Shaping a nanobody against TrbA

A methionine on a helix of the bacterial conjugal transfer protein TrbA lies at the centre of the site this nanobody is modelled to cover. All structures and changes in binding described here come from computation, not experiment.

Target sequence: MIHEALRLIRVFHDLKQVELAEKLGVSKSHISEIEKGNKSPSLDLIQRYATEFKIPVSSIMFFAEELPNAKSGDKIRSKIAGKVIDILRFVERKADAEDAA

Starting nanobody: QVQLVESGGGLVQAGGSLRLSCAASGSILSRNIVGWYRQAPGKQRELVAAITIKGFAVYADSVKGRFTLSRDNAKNTVYLQMNSLKPEDTAVYYCNVIGSTQYWGQGTQVTVSS

The two are predicted to dock like this:
């Protein structure tokens, strides 16, 4: 489910695949293949997501594991994923604010 | 109280295989996302593989296709199967809960000769 987690992280940050590819220093086609599930993301790529979105690698992997089964194909799954991403992003923003002082 | 113990390292010829084990007393490994790291002399420790609680694993490009990470939650143990070993894989290997700074063990030396 890692491919769906990475797609949802992009979508909830309002980024097109080409914009994400540019930020991560990879090709748009690479992002597309990963999000389709045609290629497995490397740990190196997941670390780039972690740096860009300030979400720890462990949190990305946890999110991927806790997503509903993709075979279920359900709008409820998308809403649950959105709430998890919002929580992860909220925690990261609070940590950054404390560091800025 | 909680200690991670790495084992299974040794000297092997290039192309050979080793199986590393990571064990702990208690449930620290079975309840967390676990990573294997390696550190060659003069280099930074790098994460090479990670596995979720339910067994989904990801790998660094340098080891993908050669290393396989697995876990046995009943035994609170994580395994790294290393195949097609190369001299570049020579390092001390460590396991830990990803994001933790406090459970580092002694590591296990892997030396791959040409």
């Amino acid at each position: 489910m890692i491919h769906e987690a990475l797609r949802l992280i992009r979508v909830f940050h309002d980024l097109k695949q080409v914009e994400l590819a540019e930020k991560l220093g990879v090709s748009k086609s690479h992002i597309s293949e990963i999000e389709k599930g045609n290629k497995s993301p490397s740990l190196d790529l997941i670390q780039r997501y972690a740096t860009e979105f300030k979400i720890p690698v462990s949190s990305i992997m946890f999110f991927a594991e806790e997503l509903p089964n993709a075979k279920s194909g359900d709008k409820i799954r998308s809403k649950i994923a959105g709430k998890v991403i919002d929580i992860l992003r909220f925690v990261e923003r609070k940590a950054d604010a404390e560091d800025a002082a | 109280q909680v200690q991670l113990v790495e084992s299974g390292g040794g000297l092997v010829q290039a192309g050979g295989s080793l199986r590393l084990s990571c064990a702990a007393s208690g449930s620290i490994l079975s309840r967390n996302i676990v990573g294997w790291y390696r550190q060659a002399p003069g280099k930074q420790r790098e994460l090479v593989a990670a596995i979720t609680i339910k067994g989904f694993a990801v790998y660094a490009d340098s080891v993908k296709g050669r290393f396989t990470l697995s876990r046995d939650n009943a035994k609170n143990t994580v395994y790294l199967q290393m195949n097609s070993l190369k001299p570049e894989d020579t390092a001390v290997y460590y396991c830990n809960v990803i994001g933790s700074t406090q459970y580092w063990g002694q590591g296990t030396q892997v030396t791959v000769s040409s």

Numbering runs sequentially along each chain, not by an antibody scheme. That methionine, target Met61, meets nanobody Ile33 in the first binding loop, CDR1, and Ala50, Thr52 and Val58 in CDR2. Each step makes one swap in the working design, the best nanobody so far, and is compared with it. Only predicted gains are carried forward.

Q: What happens with tyrosine in place of Thr52, which touches target Met61 and Glu65 and hydrogen-bonds to the latter?

A: Predicted binding is reduced, and no reliable bound arrangement emerges. Tyrosine keeps a hydroxyl, but probably holds it too far out to stand in for threonine's.

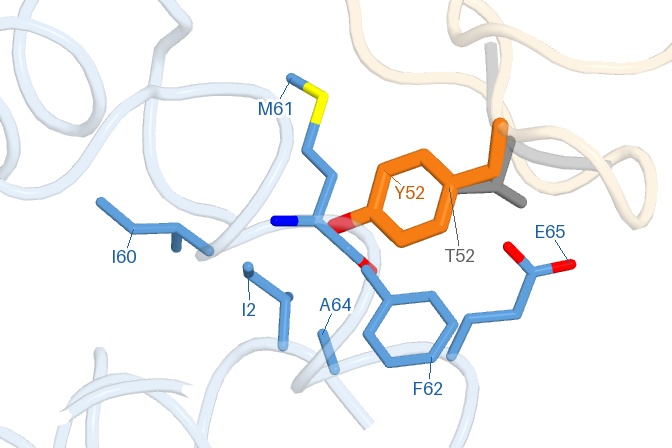
Tyrosine (orange) in place of Thr52 (gray), with target residues including Met61 and Glu65 in blue. Dashes in these pictures mark polar contacts in a single prediction; some don't hold up in repeat predictions, and the text doesn't count them.

Q: What about proline in place of Ile33, which rests against target Ser58, Met61 and Phe62?

A: This is a predicted loss, with the nanobody's placement uncertain. Proline may give up hydrophobic coverage or distort the local backbone.

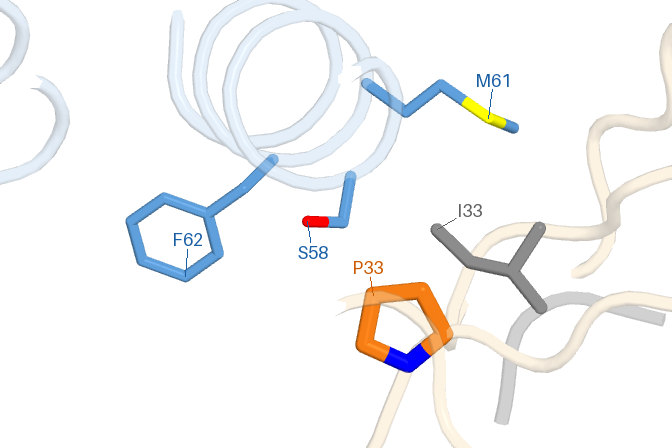
Proline in place of Ile33, with target Ser58, Met61 and Phe62.

Q: Phe56 in CDR2 lies against target Ile2. How does methionine in place of Phe56 fare?

A: Predicted binding is improved, and Met56 joins the working design. It contacts target Ala64 instead, perhaps because a flexible chain settles against the helix more easily than a rigid ring.

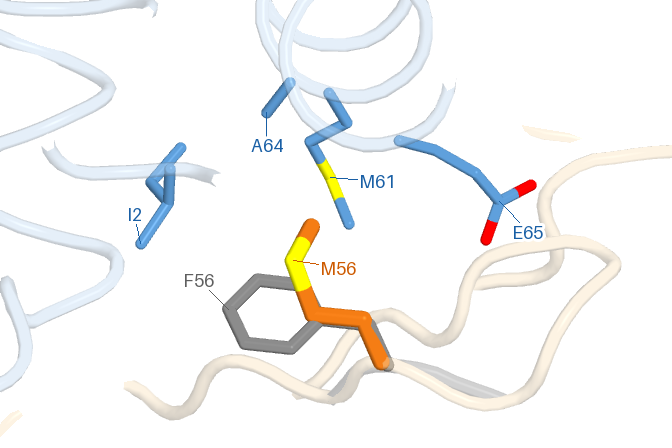
Methionine in place of Phe56, with target Ile2, Met61, Ala64 and Glu65.

Q: Ile98 in CDR3 touches target Ser58. What does tyrosine in place of Ile98 do?

A: The variant is predicted to bind more weakly. Tyrosine reaches target Val57 as well as Ser58, but its broad, polar-tipped ring may fit awkwardly.

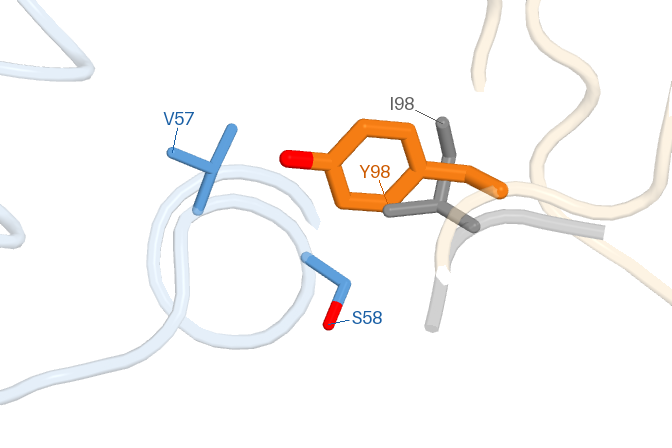
Tyrosine in place of Ile98, with target Val57 and Ser58.

Q: And asparagine in place of Ile98, at the same contact with target Ser58?

A: A weaker binder is expected. Asn98 makes a backbone hydrogen bond with Ser58, while nanobody Lys64 loses its bond to the backbone of target Ser40. The new bond probably cannot repay that loss and the missing nonpolar packing.

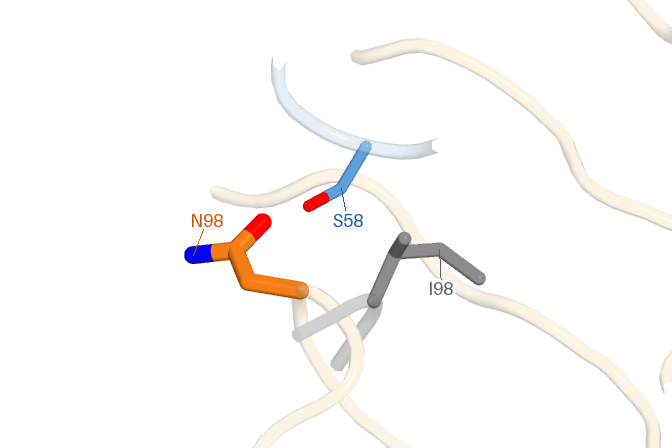
Asparagine in place of Ile98 near target Ser58, with the old binder overlaid on the new pose.

Q: Tyr59 in CDR2 shares a backbone-to-backbone hydrogen bond with target Leu43. What follows from threonine in place of Tyr59?

A: Predicted binding is essentially unchanged, so Tyr59 stays. The bond persists, presumably because it needs neither side chain.

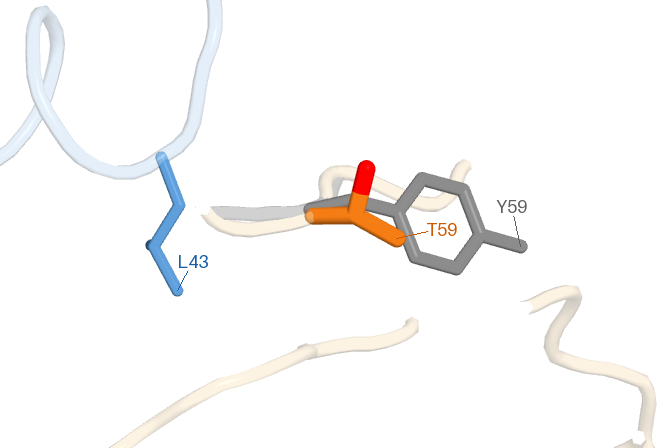
Threonine in place of Tyr59, with target Leu43.

Q: How about lysine in place of Ile53, a CDR2 residue whose backbone hydrogen-bonds to target Glu65?

A: There is no clear predicted gain or loss. The backbone bond remains and the added charge finds no salt bridge, suggesting that this side chain contributes little.

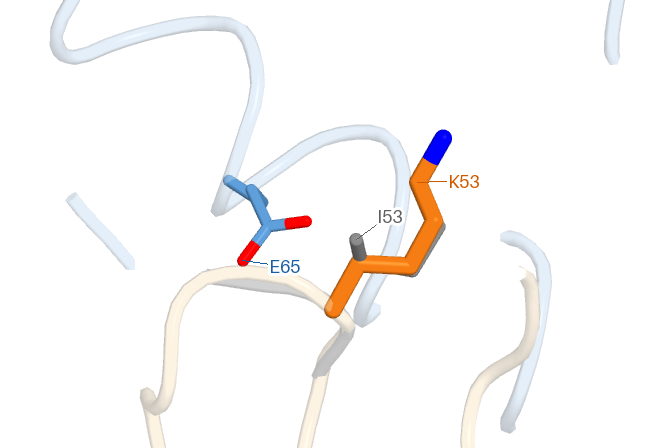
Lysine in place of Ile53 near target Glu65, with the old binder overlaid on the new pose.

Q: Little Ala50 sits against target Met61. What comes of methionine in place of Ala50?

A: The swap brings a predicted loss. Met50 touches target Val57 as well as Met61, but its length probably crowds the centre of the interface.

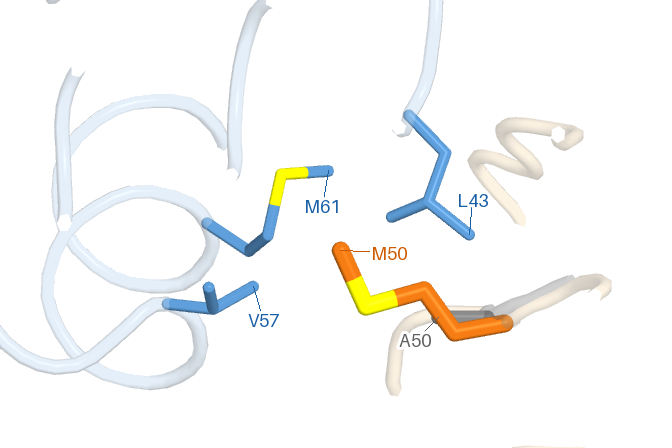
Methionine in place of Ala50, with target Leu43, Val57 and Met61.

Q: Lys54 in CDR2 leans on target Glu65 and bonds to it through the backbone. What does arginine in place of Lys54 bring?

A: Predicted binding stays about level. Arginine keeps both contacts and adds a salt bridge to target Glu66, whose value may be offset by the cost of drawing charges away from water.

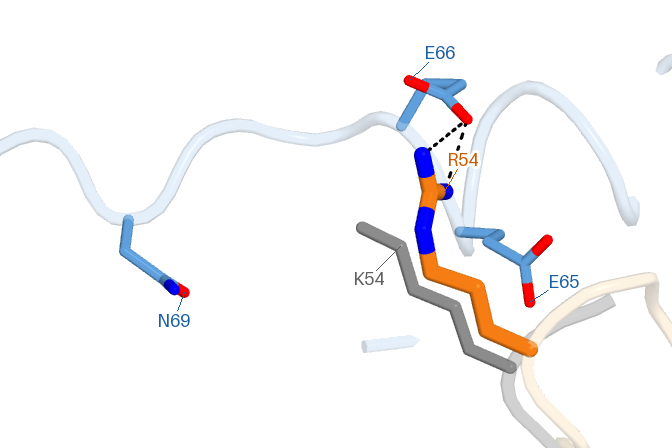
Arginine in place of Lys54, with target Glu65, Glu66 and Asn69.

Q: What if the charge beside target Glu65 is removed, with asparagine in place of Lys54?

A: The nanobody is predicted to bind about as tightly. Both contacts with Glu65 survive, so the positive charge appears dispensable.

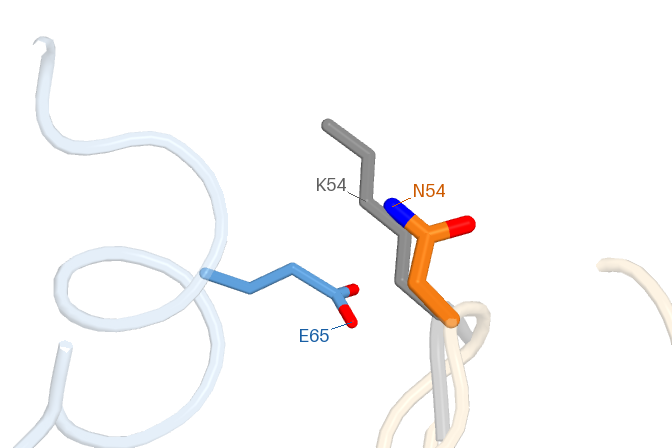
Asparagine in place of Lys54 near target Glu65, with the old binder overlaid on the new pose.

Q: What is the effect of tryptophan in place of Thr52, which sits against target Met61 and Glu65?

A: Predicted binding is sharply reduced, with no dependable pose. The double ring likely cannot reproduce threonine's close fit or its hydrogen bond to Glu65.

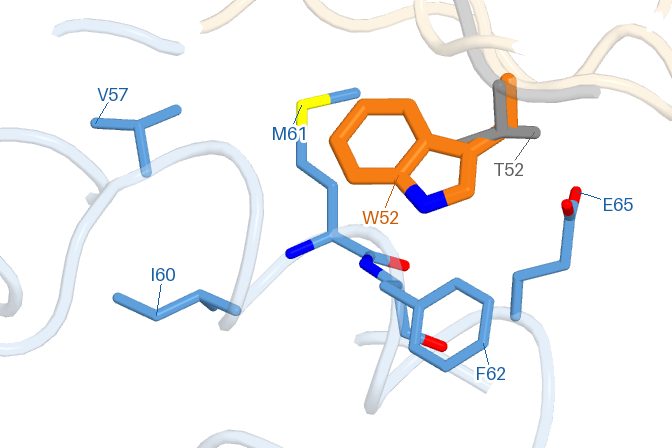
Tryptophan in place of Thr52, overlaid on the earlier pose, with target residues including Met61, Phe62 and Glu65.

Q: How does tyrosine in place of Lys54 fare, where lysine lies along target Glu65?

A: Predicted binding is about the same, and Lys54 stays. Tyrosine preserves the packing and backbone bond, which seem largely indifferent to side-chain identity.

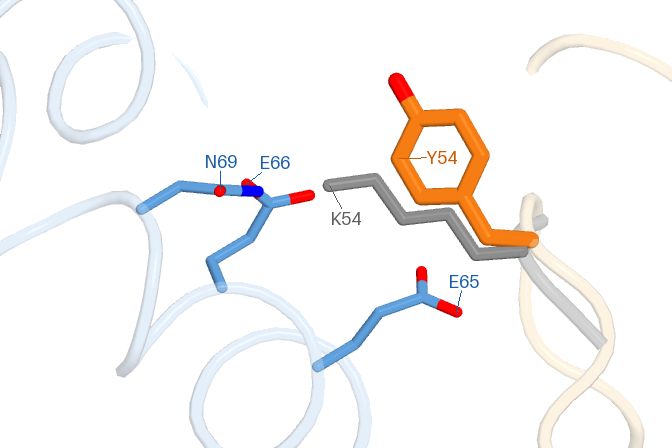
Tyrosine in place of Lys54, with target Glu65, Glu66 and Asn69.

Q: Thr52 hydrogen-bonds to target Glu65 beside Met61. What about another small polar residue, asparagine in place of Thr52?

A: A much weaker binder is expected, and its position on the target is unresolved. Polarity alone seems insufficient; threonine's branched shape and hydroxyl placement probably both matter.

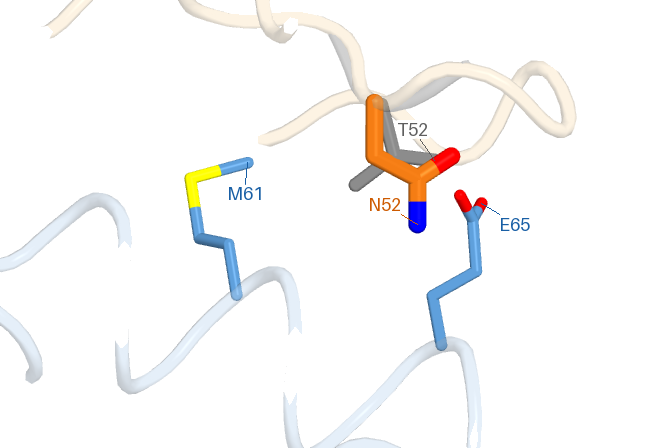
Asparagine in place of Thr52, overlaid on the earlier pose, with target Met61 and Glu65.

Q: What happens with tryptophan in place of Ala50, which touches target Met61?

A: The predicted loss is large, and no convincing complex forms in the model. Together with the methionine swap here, this suggests there is room for only a small side chain.

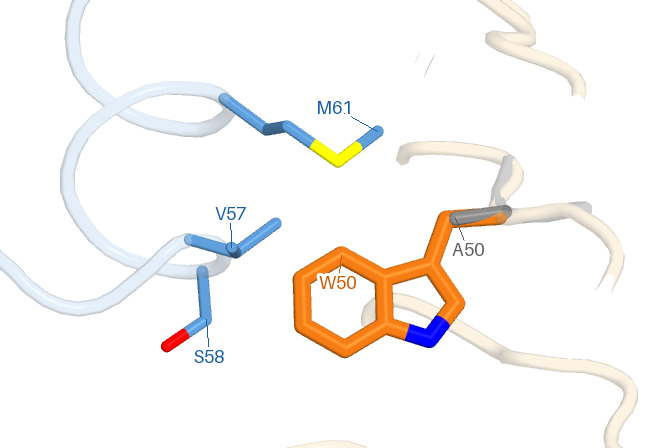
Tryptophan in place of Ala50, overlaid on the earlier pose, with target Val57, Ser58 and Met61.

Q: What does histidine in place of Ile98 do at the contact with target Ser58?

A: Predicted binding is greatly reduced, leaving no trustworthy contacts to inspect. A flat, polar ring may be a poor substitute for an aliphatic chain here.

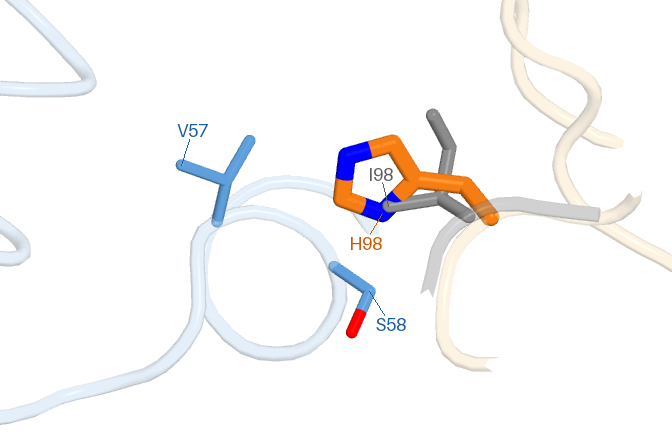
Histidine in place of Ile98, overlaid on the earlier pose, with target Val57 and Ser58.

Q: And leucine in place of Ile98, again next to target Ser58?

A: The nanobody is predicted to bind far more tightly, and Leu98 joins Met56 in the working design. Leucine contacts target Val57 and Ser58. Tyrosine does too, so reach alone is no explanation. Leucine's nonpolar chain, branching farther out than isoleucine's, probably fits this surface better.

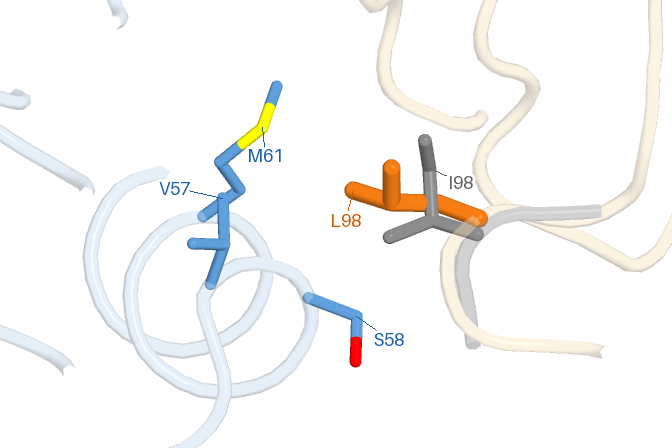
Leucine in place of Ile98 near target Val57, Ser58 and Met61, with the old binder overlaid on the new pose.

Q: Gln102 in CDR3 has no consistent contact with the target. What comes of lysine in place of Gln102?

A: Predicted binding hardly moves, so Gln102 stays. Lysine only grazes target Asp96, probably too loosely for the opposite charges to help.

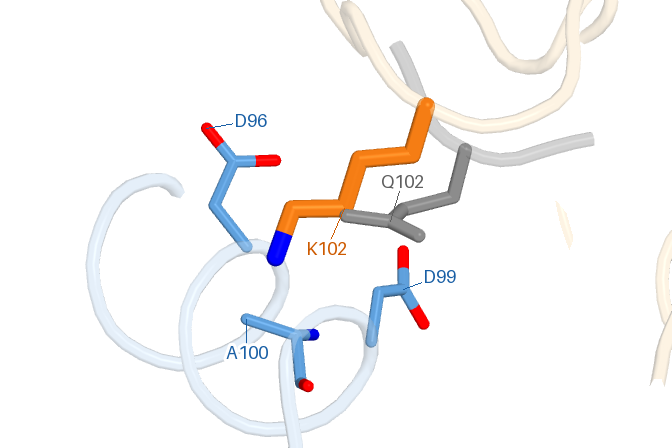
Lysine in place of Gln102, with target Asp96, Asp99 and Ala100.

Q: How about arginine in place of Thr52, where threonine meets target Met61 and the acidic Glu65?

A: The result is a large predicted loss, without a credible bound pose. Although arginine complements the glutamate's charge, its long chain likely cannot match threonine's compact fit.

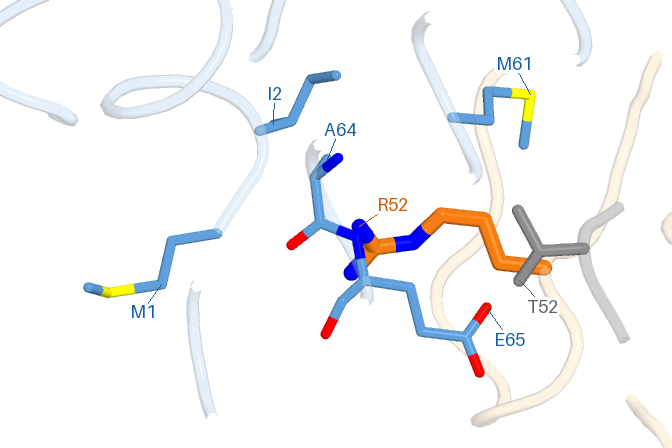
Arginine in place of Thr52, with target residues including Met61, Ala64 and Glu65.

The best design overall carries methionine in place of Phe56 and leucine in place of Ile98. It is expected to be a much stronger binder than the start, though confidence in its modelled interface is moderate.

Final nanobody: QVQLVESGGGLVQAGGSLRLSCAASGSILSRNIVGWYRQAPGKQRELVAAITIKGMAVYADSVKGRFTLSRDNAKNTVYLQMNSLKPEDTAVYYCNVLGSTQYWGQGTQVTVSS

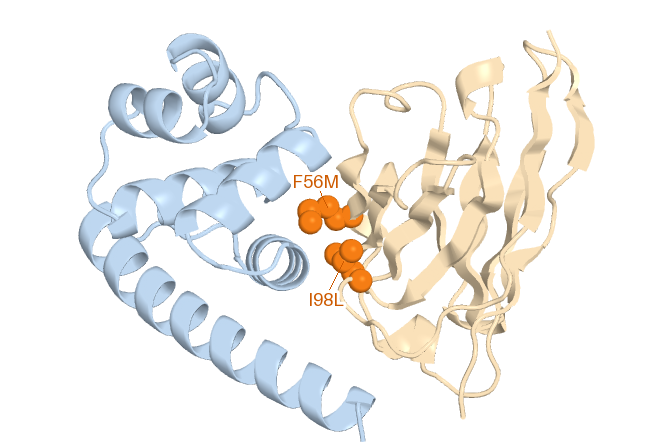
The whole final complex, with the target pale blue, the nanobody pale orange, and its Met56 and Leu98 side chains as orange spheres.

The predictions favor well-fitted nonpolar side chains around target Met61. On the nanobody, that means isoleucine at 33, a small alanine at 50 and a flexible methionine at 56, which touches both target Met61 and Ala64 in the final model. They also favor leucine at 98 against target Val57 and Ser58, and threonine at 52 linking target Met61 and Glu65. Nanobody Leu47 and Val58 cover target Leu43, and Lys64 bonds to target Ser40, but alternatives at these positions are untested.

Nanobody positions 53, 54 and 59 supply backbone hydrogen bonds and tolerate the swaps tried, while extra positive charge at 53 or 102 brings no clear predicted gain. The predictions argue against proline at 33, bulk at 50, replacing threonine at 52, and rings or polar side chains at 98.